Target, a phosphopantetheine attachment site from Flavobacteriaceae: MKSEELSVKSHKLWSDVLSNEKINREEDFFDQGGTSLSLIELISKTKEHFSVSLKASDFEEGLSLEIYEGLILKSMNKEPQKVV

Starting design, an 80-residue minibinder: SEELRRLIRRYLRKLKRMLRAAGIPSFDEEEERREEDEIFDQVVRILARKGKDTEENYEELLDEIVDAMFLERSYRARNQ

Computed backbone of the complex, before any changes:
């Protein structure tokens, strides 16, 4: 997946979860209306849309849209499934 | 169901222990009741959406919810 395509999809997903069309890429999720419960919704939808399983522990150093996208790319590059 | 609410309360006690160990303010009885209700609604919504309604799925989701709640409270304690 190209970086521009990821940014468009990630922006839309964050906008839906936060009910806000204006997402600042460098601001933390919790400063843009995010809560623990909306974070769980974000994680759930990330698995649905990107097939990436993020955890709350992945965000101990911060949860900006830039950080989120980096984790998605990192997980996609390791991919995909290991056992059936 | 009342079994799910008992499970949620068990995980909220775990979160309270985590917050106390980290020196982060916990929540009172009224706040805990609100959290229980909110968690119940979210668990039902998420698992119904996925069609996965097993005890193992509840525990996995509740572990993640507890971790997310700890993350949020830690963030807000640092950034007051």
């Amino acid at each position: 997946m190209k970086s521009e395509e990821l940014s468009v999809k990630s922006h839309k997903l964050w906008s839906d979860v936060l009910s806000n069309e204006k997402i600042n890429r460098e601001e933390d999720f919790f400063d843009q209306g995010g809560t623990s419960l909306s974070l769980i919704e974000l994680i759930s939808k990330t698995k649905e849309h990107f097939s990436v399983s993020l955890k709350a522990s992945d965000f101990e150093e911060g949860l900006s849209l830039e950080i989120y996208e980096g984790l998605i790319l990192k997980s996609m590059n390791k991919e995909p499934q290991k056992v059936v | 169901s009342e079994e799910l609410r008992r499970l949620i309360r068990r995980y909220l006690r775990k979160l309270k222990r985590m917050l106390r160990a980290a020196g982060i303010p916990s929540f009172d009885e009224e706040e805990e009741r609100r959290e229980e209700d909110e968690i119940f609604d979210q668990v039902v919504r998420i698992l119904a959406r996925k069609g996965k309604d097993t005890e193992e799925n509840y525990e996995e989701l509740l572990d993640e919810i507890v971790d997310a709640m700890f993350l949020e409270r830690s963030y807000r304690a640092r950034n007051q």

The site was largely helical, with the target's hydrophobic F30, L37, I40, A56 and F59 lying among polar residues such as D31, S36, E41, S44, K47 and E48. The binder approached it with helices 2 and 3. All structures and binding outcomes below were computed, and none was measured. Each round made replacements in the current lead, which was initially the starting binder.

Round 1 made E38R+L61R+E72K. E38 had touched target L37, L61 had grazed target I40, and E72 had lain against target F30, T35 and S36, hydrogen-bonding to the serine's side chain and backbone. Introduced into this binder, the set was a large setback for predicted binding. No reliable pose emerged. Charge reversal at position 72 may have disrupted the serine bonds, although the arginines could also have contributed.

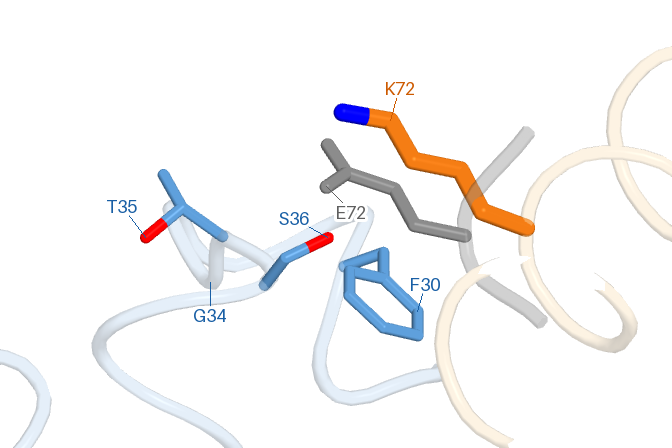
E72K with target F30, G34, T35 and S36 (old side chain gray, new one orange, target residues blue). These views use one predicted model apiece and draw its polar contacts as dashes; the text follows the consensus of the predictions, so the two can differ.

Round 2 tested Q42L+L71A+Y75F. Q42 had touched target L37 and I40, bonding to the former's backbone. L71 had nestled among target F30, A56, F59 and E60, and Y75 had met target D28 and F30 and hydrogen-bonded to D31. With these in place, the binder was predicted to underperform the current lead by far. L42 kept both neighbors and binder R45 gained a salt bridge to target E41, but A71 lost target A56 and F59, and F75 lacked the bonding hydroxyl. The helix 3 losses probably dominated.

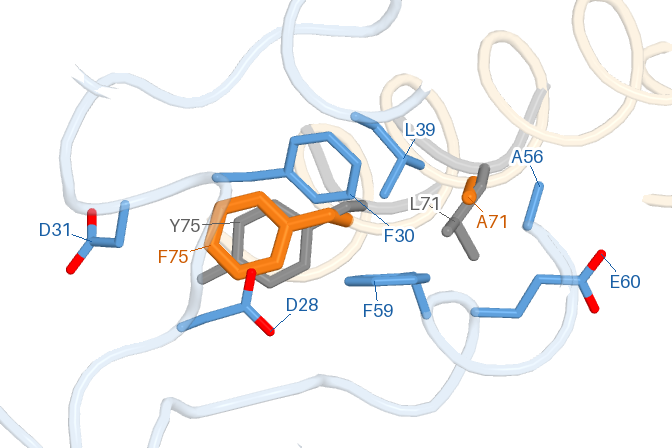
L71A and Y75F with target D28, F30, D31, A56 and F59.

Round 3 combined S26D+E64D+L71F. Loop residue S26 had no stable contact, E64 had skirted target I40, I43 and L54 through A56, and L71 had occupied the patch around target F59. Computed scoring placed the variant below the current lead. F71 retained target F30, A56 and F59 but lost E60, while D64 only brushed target I40. A rigid ring may have fitted less well than leucine.

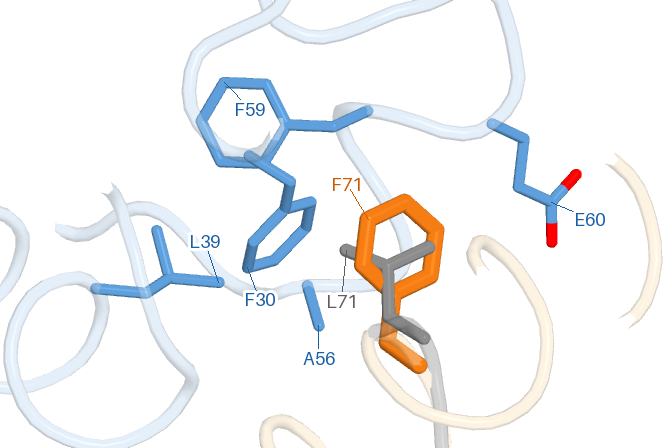
L71F with target F30, L39, A56, F59 and E60.

Round 4 introduced Q42Y+I65V+Y75K. Q42 and I65 had both touched target I40, and Y75 had bonded to target D31. When these were modeled, the complex was destabilized. Y42 lost the backbone bond to target L37, and V65 shifted to that leucine. K75 formed a salt bridge with target D28 and a backbone bond to target F59, apparently too little to offset the lost tyrosine and loosened contacts at binder E72 and R76.

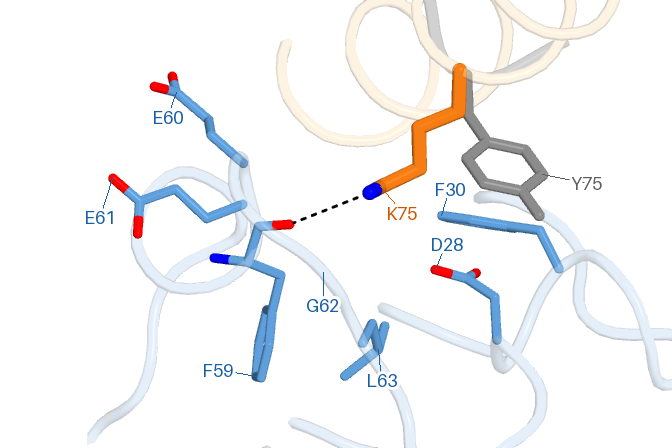
Y75K with target D28, F30, F59 and E60.

Round 5 made I46L+E64D+E72D. I46 and E64 had made only glancing contacts, including with target I40, whereas E72 had bonded to target S36. These conservative replacements were a setback for predicted binding. D64 gained a salt bridge with target K47, but D72 kept only target F30, and binder R76 lost its bonds to the backbone of target F30 and G34. Aspartate was probably too short to reach the serine.

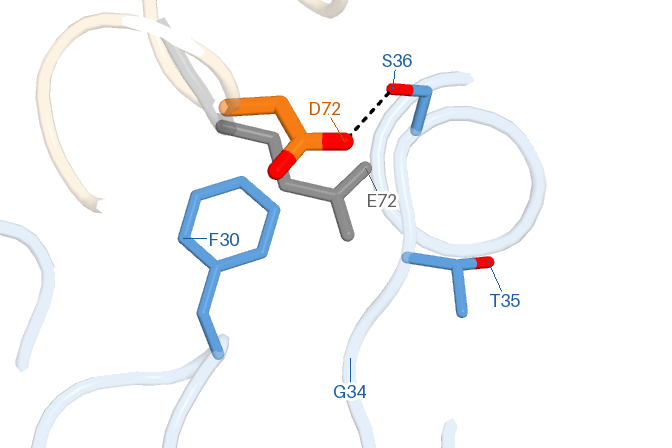
E72D with target F30, G34, T35 and S36.

Round 6 tested E38D+L71Q+E72A, at positions that had engaged target L37, the F59 patch and S36, respectively. With these in place, the modeled binder appeared to fall far short of the current lead. It could not be placed with confidence. A polar amide on a hydrophobic patch, together with removal of a hydrogen-bonding carboxylate, plausibly unseated helix 3.

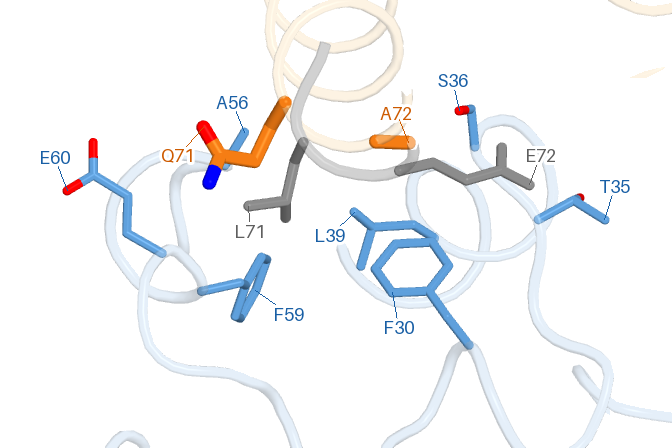
L71Q and E72A with target F30, S36, A56 and F59.

Round 7 combined E38D+I46R+E72H. E38 had rested on target L37, I46 had grazed target I40, E41 and S44, and E72 had held target S36. The prediction ranked the variant below the current lead. R46 gained a hydrogen bond to target S44, but D38 scarcely reached target L37 and H72 touched only target F30. The new bond seemingly did not compensate for those lost.

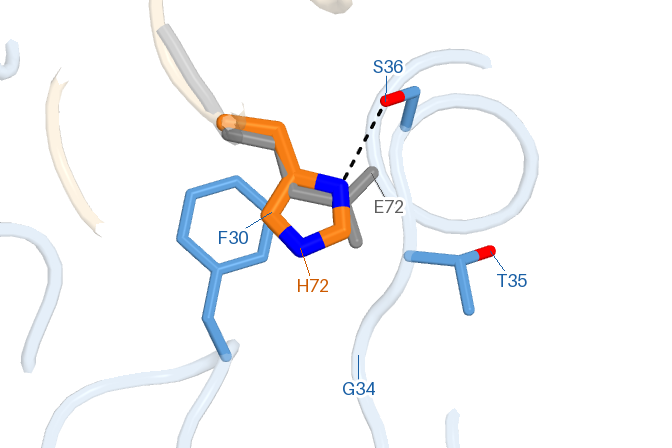
E72H with target F30, G34, T35 and S36.

Round 8 introduced E38R+A68S+L71M. E38 had touched target L37, A68 target S36 and I40, and L71 the target's F59 patch. In the model, the complex became less stable. R38 and S68 kept the same partners, while M71 traded target E60 for L39. Binder K50 also came near target K47. That repulsion, or a hydroxyl beside target I40, may have mattered, but the contacts gave no clear cause.

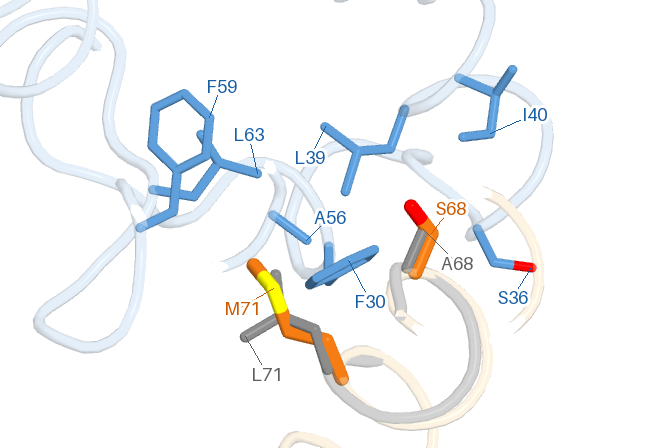
L71M and A68S with target F30, S36, L39, I40 and F59.

Round 9 made I65L+E72L+R76F. I65 had touched target I40, E72 had bonded to target S36, and R76 to the backbone of target F30 and G34. In this binder, the combination was a severe setback for predicted binding. No dependable pose was found. Neither leucine nor phenylalanine offered side-chain hydrogen bonds, a likely handicap against this polar stretch.

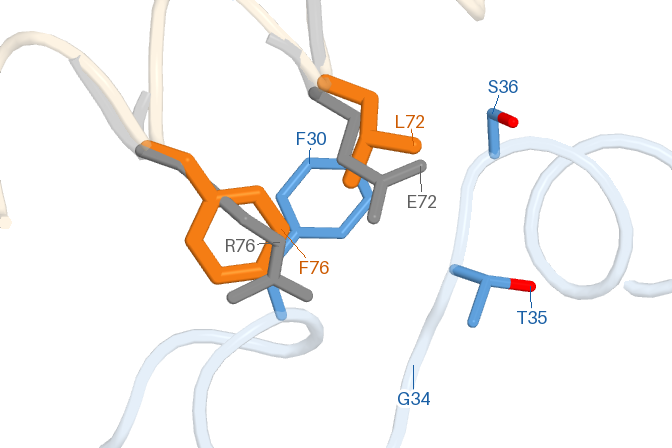
E72L and R76F, superimposed on the earlier design's pose, with target F30, G34, T35 and S36.

Round 10 tested E38Q+Q42L+K50E. E38 had touched target L37, Q42 target L37 and I40, and K50 had only brushed target S44 and E48. With these in place, the binder was predicted to outbind the current lead, and it was carried forward. Q38 and L42 kept their neighbors, and E50 hydrogen-bonded to target S44. Binder I46 settled against that serine, and binder R45 paired with target E41, as in round 2. Leucine plausibly suited the two aliphatic partners, and glutamate the vicinity of target K47, but no replacement was tested alone.

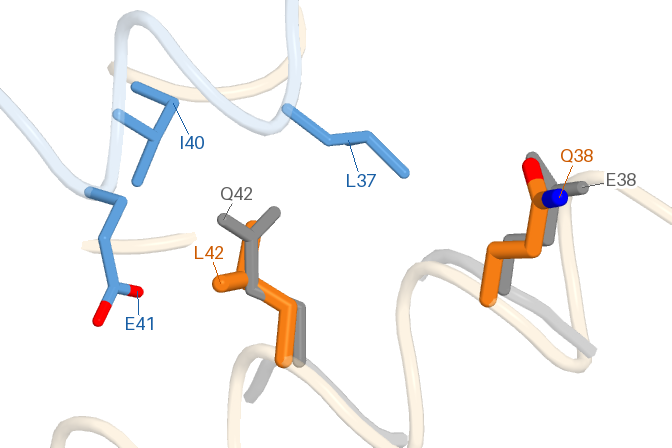
Q42L and E38Q with target L37, I40 and E41.

Round 11 added E35L+I46V+N57E. I46 had leaned on target S44, while E35 and N57 had no lasting contact. Computed scoring placed this variant above the current lead, which it succeeded. V46 kept the serine contact, and L35 and E57 stayed off the interface. Binder R49 now lay against target K45 and E48, and binder E50 against target K47, suggesting that helix 2 sat more snugly.

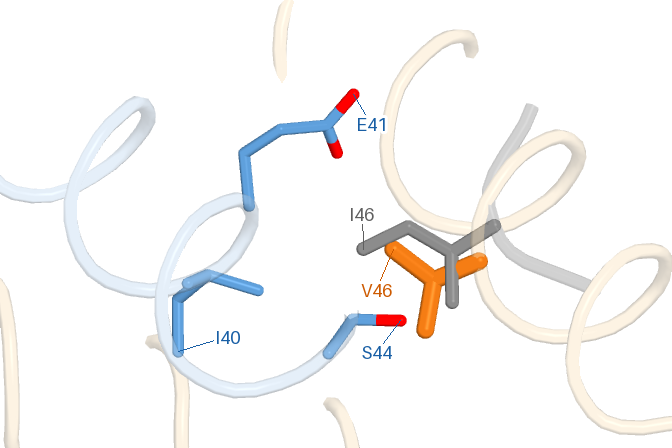
I46V with target I40, E41 and S44.

Round 12 combined K52D+A68V+E72A. Loop residue K52 had been near the like-charged target K47, A68 against target S36 and I40, and E72 bonded to target S36. When these were modeled, the complex was strongly destabilized. D52 found no partner, V68 added target L39, and A72 made no hydrogen bonds. Binder E50 also lost its bond to target S44. The missing bonds, and perhaps crowding by valine, likely outweighed any relief of repulsion.

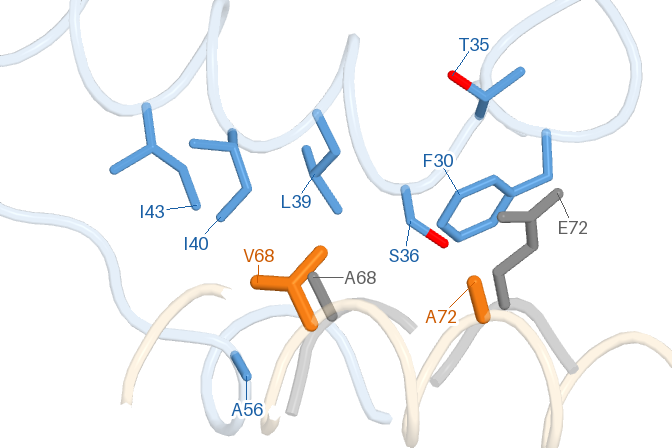
A68V and E72A with target F30, S36, L39 and I40.

Round 13 introduced R13A+E30A+F70M in helices 1, 2 and 3, where none of the old residues had consistently touched the target. The set was roughly neutral for predicted binding and was not retained. The new side chains also made no stable contact, which probably explained the tolerance.

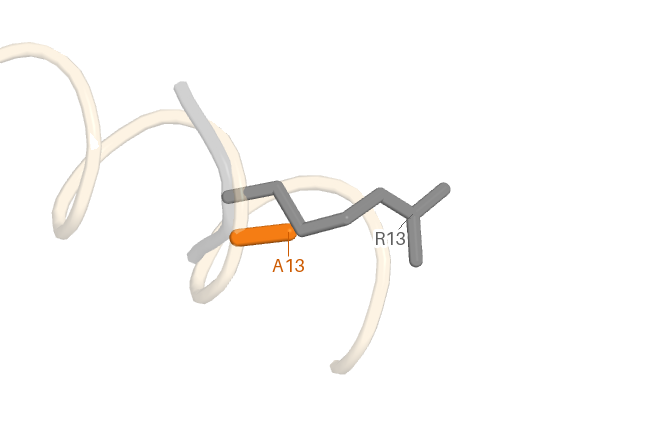
R13A, with no target residue near enough to be drawn.

Round 14 made E50N+L71I+E72S. E50 had bonded to target S44 and formed a salt bridge with target K47, while L71 and E72 had held the target's F59 patch and S36. So modified, the binder was expected to trail the current lead by a wide margin. N50 only grazed its serine, I71 exchanged target F30 and F59 for S57, and S72 touched target S36 without bonding. Both helices appeared to lose grip, with isoleucine's branching perhaps a poor substitute for leucine's.

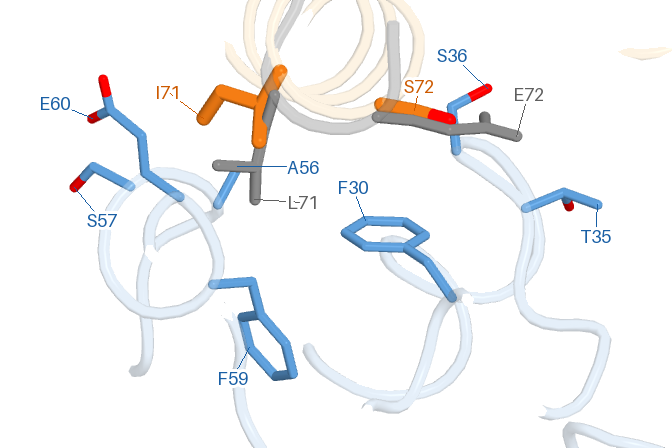
L71I and E72S with target F30, S36, A56, S57 and F59.

Round 15 tested L42R+E50L+K52R. L42 had covered target L37 and I40, E50 had engaged target S44 and K47, and K52 had lain near that lysine. Scoring of the model put the variant far below the current lead. R42 bonded to the backbone of target L37 but left I40, and L50 and R52 had no steady partners. Binder Q38, R45 and V46 also lost contacts, suggesting a general loosening of helix 2.

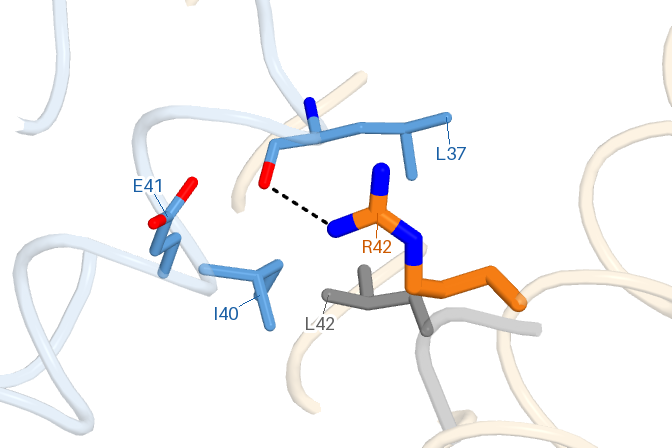
L42R with target L37, I40 and E41.

Round 16 combined R49V+A68S+L71N. R49 had formed salt bridges with target E41 and E48 and a hydrogen bond with S44. A68 had touched target S36 and I40, and L71 the target's F59 patch. Modeling gave a much less stable complex. S68 and N71 bonded to the backbone of target S36 and A56, respectively, but V49 hardly reached target E48. Losing the salt bridges and leucine's packing probably cost more than those bonds returned.

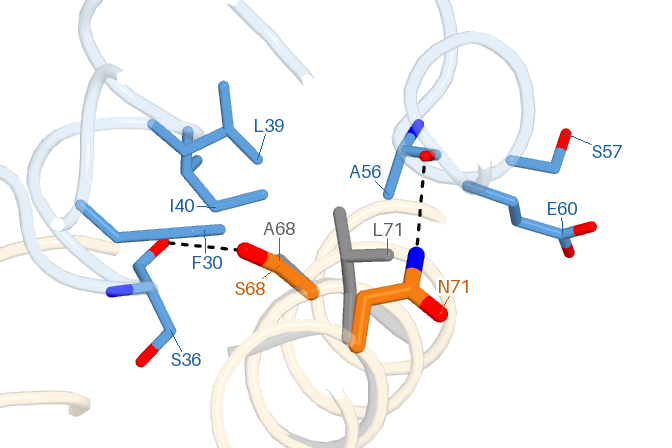
L71N and A68S with target F30, S36, I40 and A56.

Round 17 introduced I65L+L71V+E72L, where the old residues had met target I40, the F59 patch and S36, respectively. Together they were a major setback for predicted binding. The pose was too uncertain to assign contacts. Valine's shorter reach and the missing carboxylate at position 72 were plausible causes.

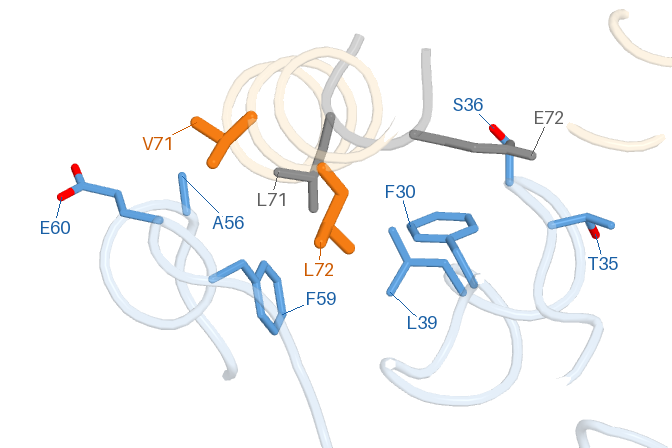
L71V and E72L with target F30, S36, A56 and F59.

Round 18 made I39L+E50M+R76V. I39 had brushed target L37, E50 had bonded to target S44 and K47, and R76 to the backbone of target F30 and G34. With these in place, the binder was predicted to be far weaker than the current lead. L39 remained marginal, M50 touched target K47 without a charge to pair with it, and V76 disengaged. Binder E64 also lost contacts with target K55 and A56. Losing polar bonds at both ends of the interface was the likely reason.

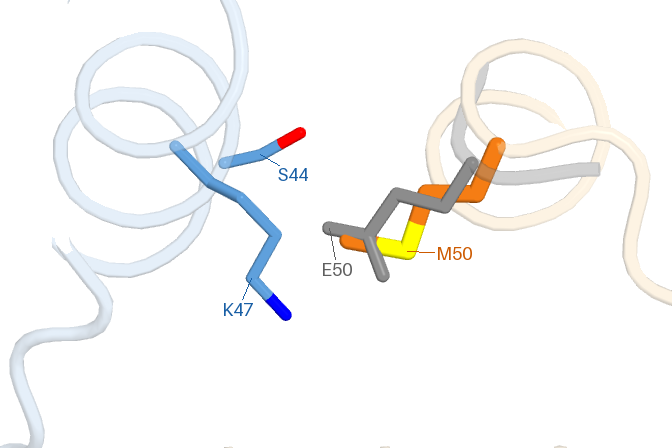
E50M with target S44 and K47.

The best design overall came from round 11. It carried E35L+E38Q+Q42L+I46V+K50E+N57E, had a confidently modeled interface, and ranked far above the start in predicted binding.

Final design: SEELRRLIRRYLRKLKRMLRAAGIPSFDEEEERRLEDQIFDLVVRVLAREGKDTEEEYEELLDEIVDAMFLERSYRARNQ

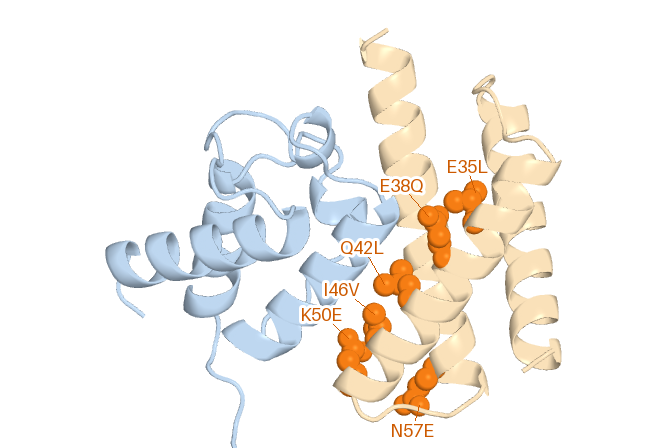
The final complex, with the target pale blue, the binder pale orange, and side chains that differ from the start as orange spheres.

On binder helix 3, the predictions favored leucine at 71 against target F30, A56 and F59, and glutamate at 72 to bond with target S36. Every variant altering either position ranked lower, although always with other replacements alongside. Around them, the models preferred a small alanine at 68, isoleucine at 65 against target I40, tyrosine at 75 for target D31, and arginine at 76 for the target backbone.

On binder helix 2, the predictions favored a combination of leucine at 42 over target L37 and I40, a compact valine at 46, arginines at 45 and 49 facing the target's acidic E41 and E48, and glutamate at 50 for target S44 and K47. They disfavored sets that shrank, reshaped or made polar the leucine at 71, shortened or removed the carboxylate at 72, or put hydrophobic side chains in place of the charged ones at 49, 50 and 76.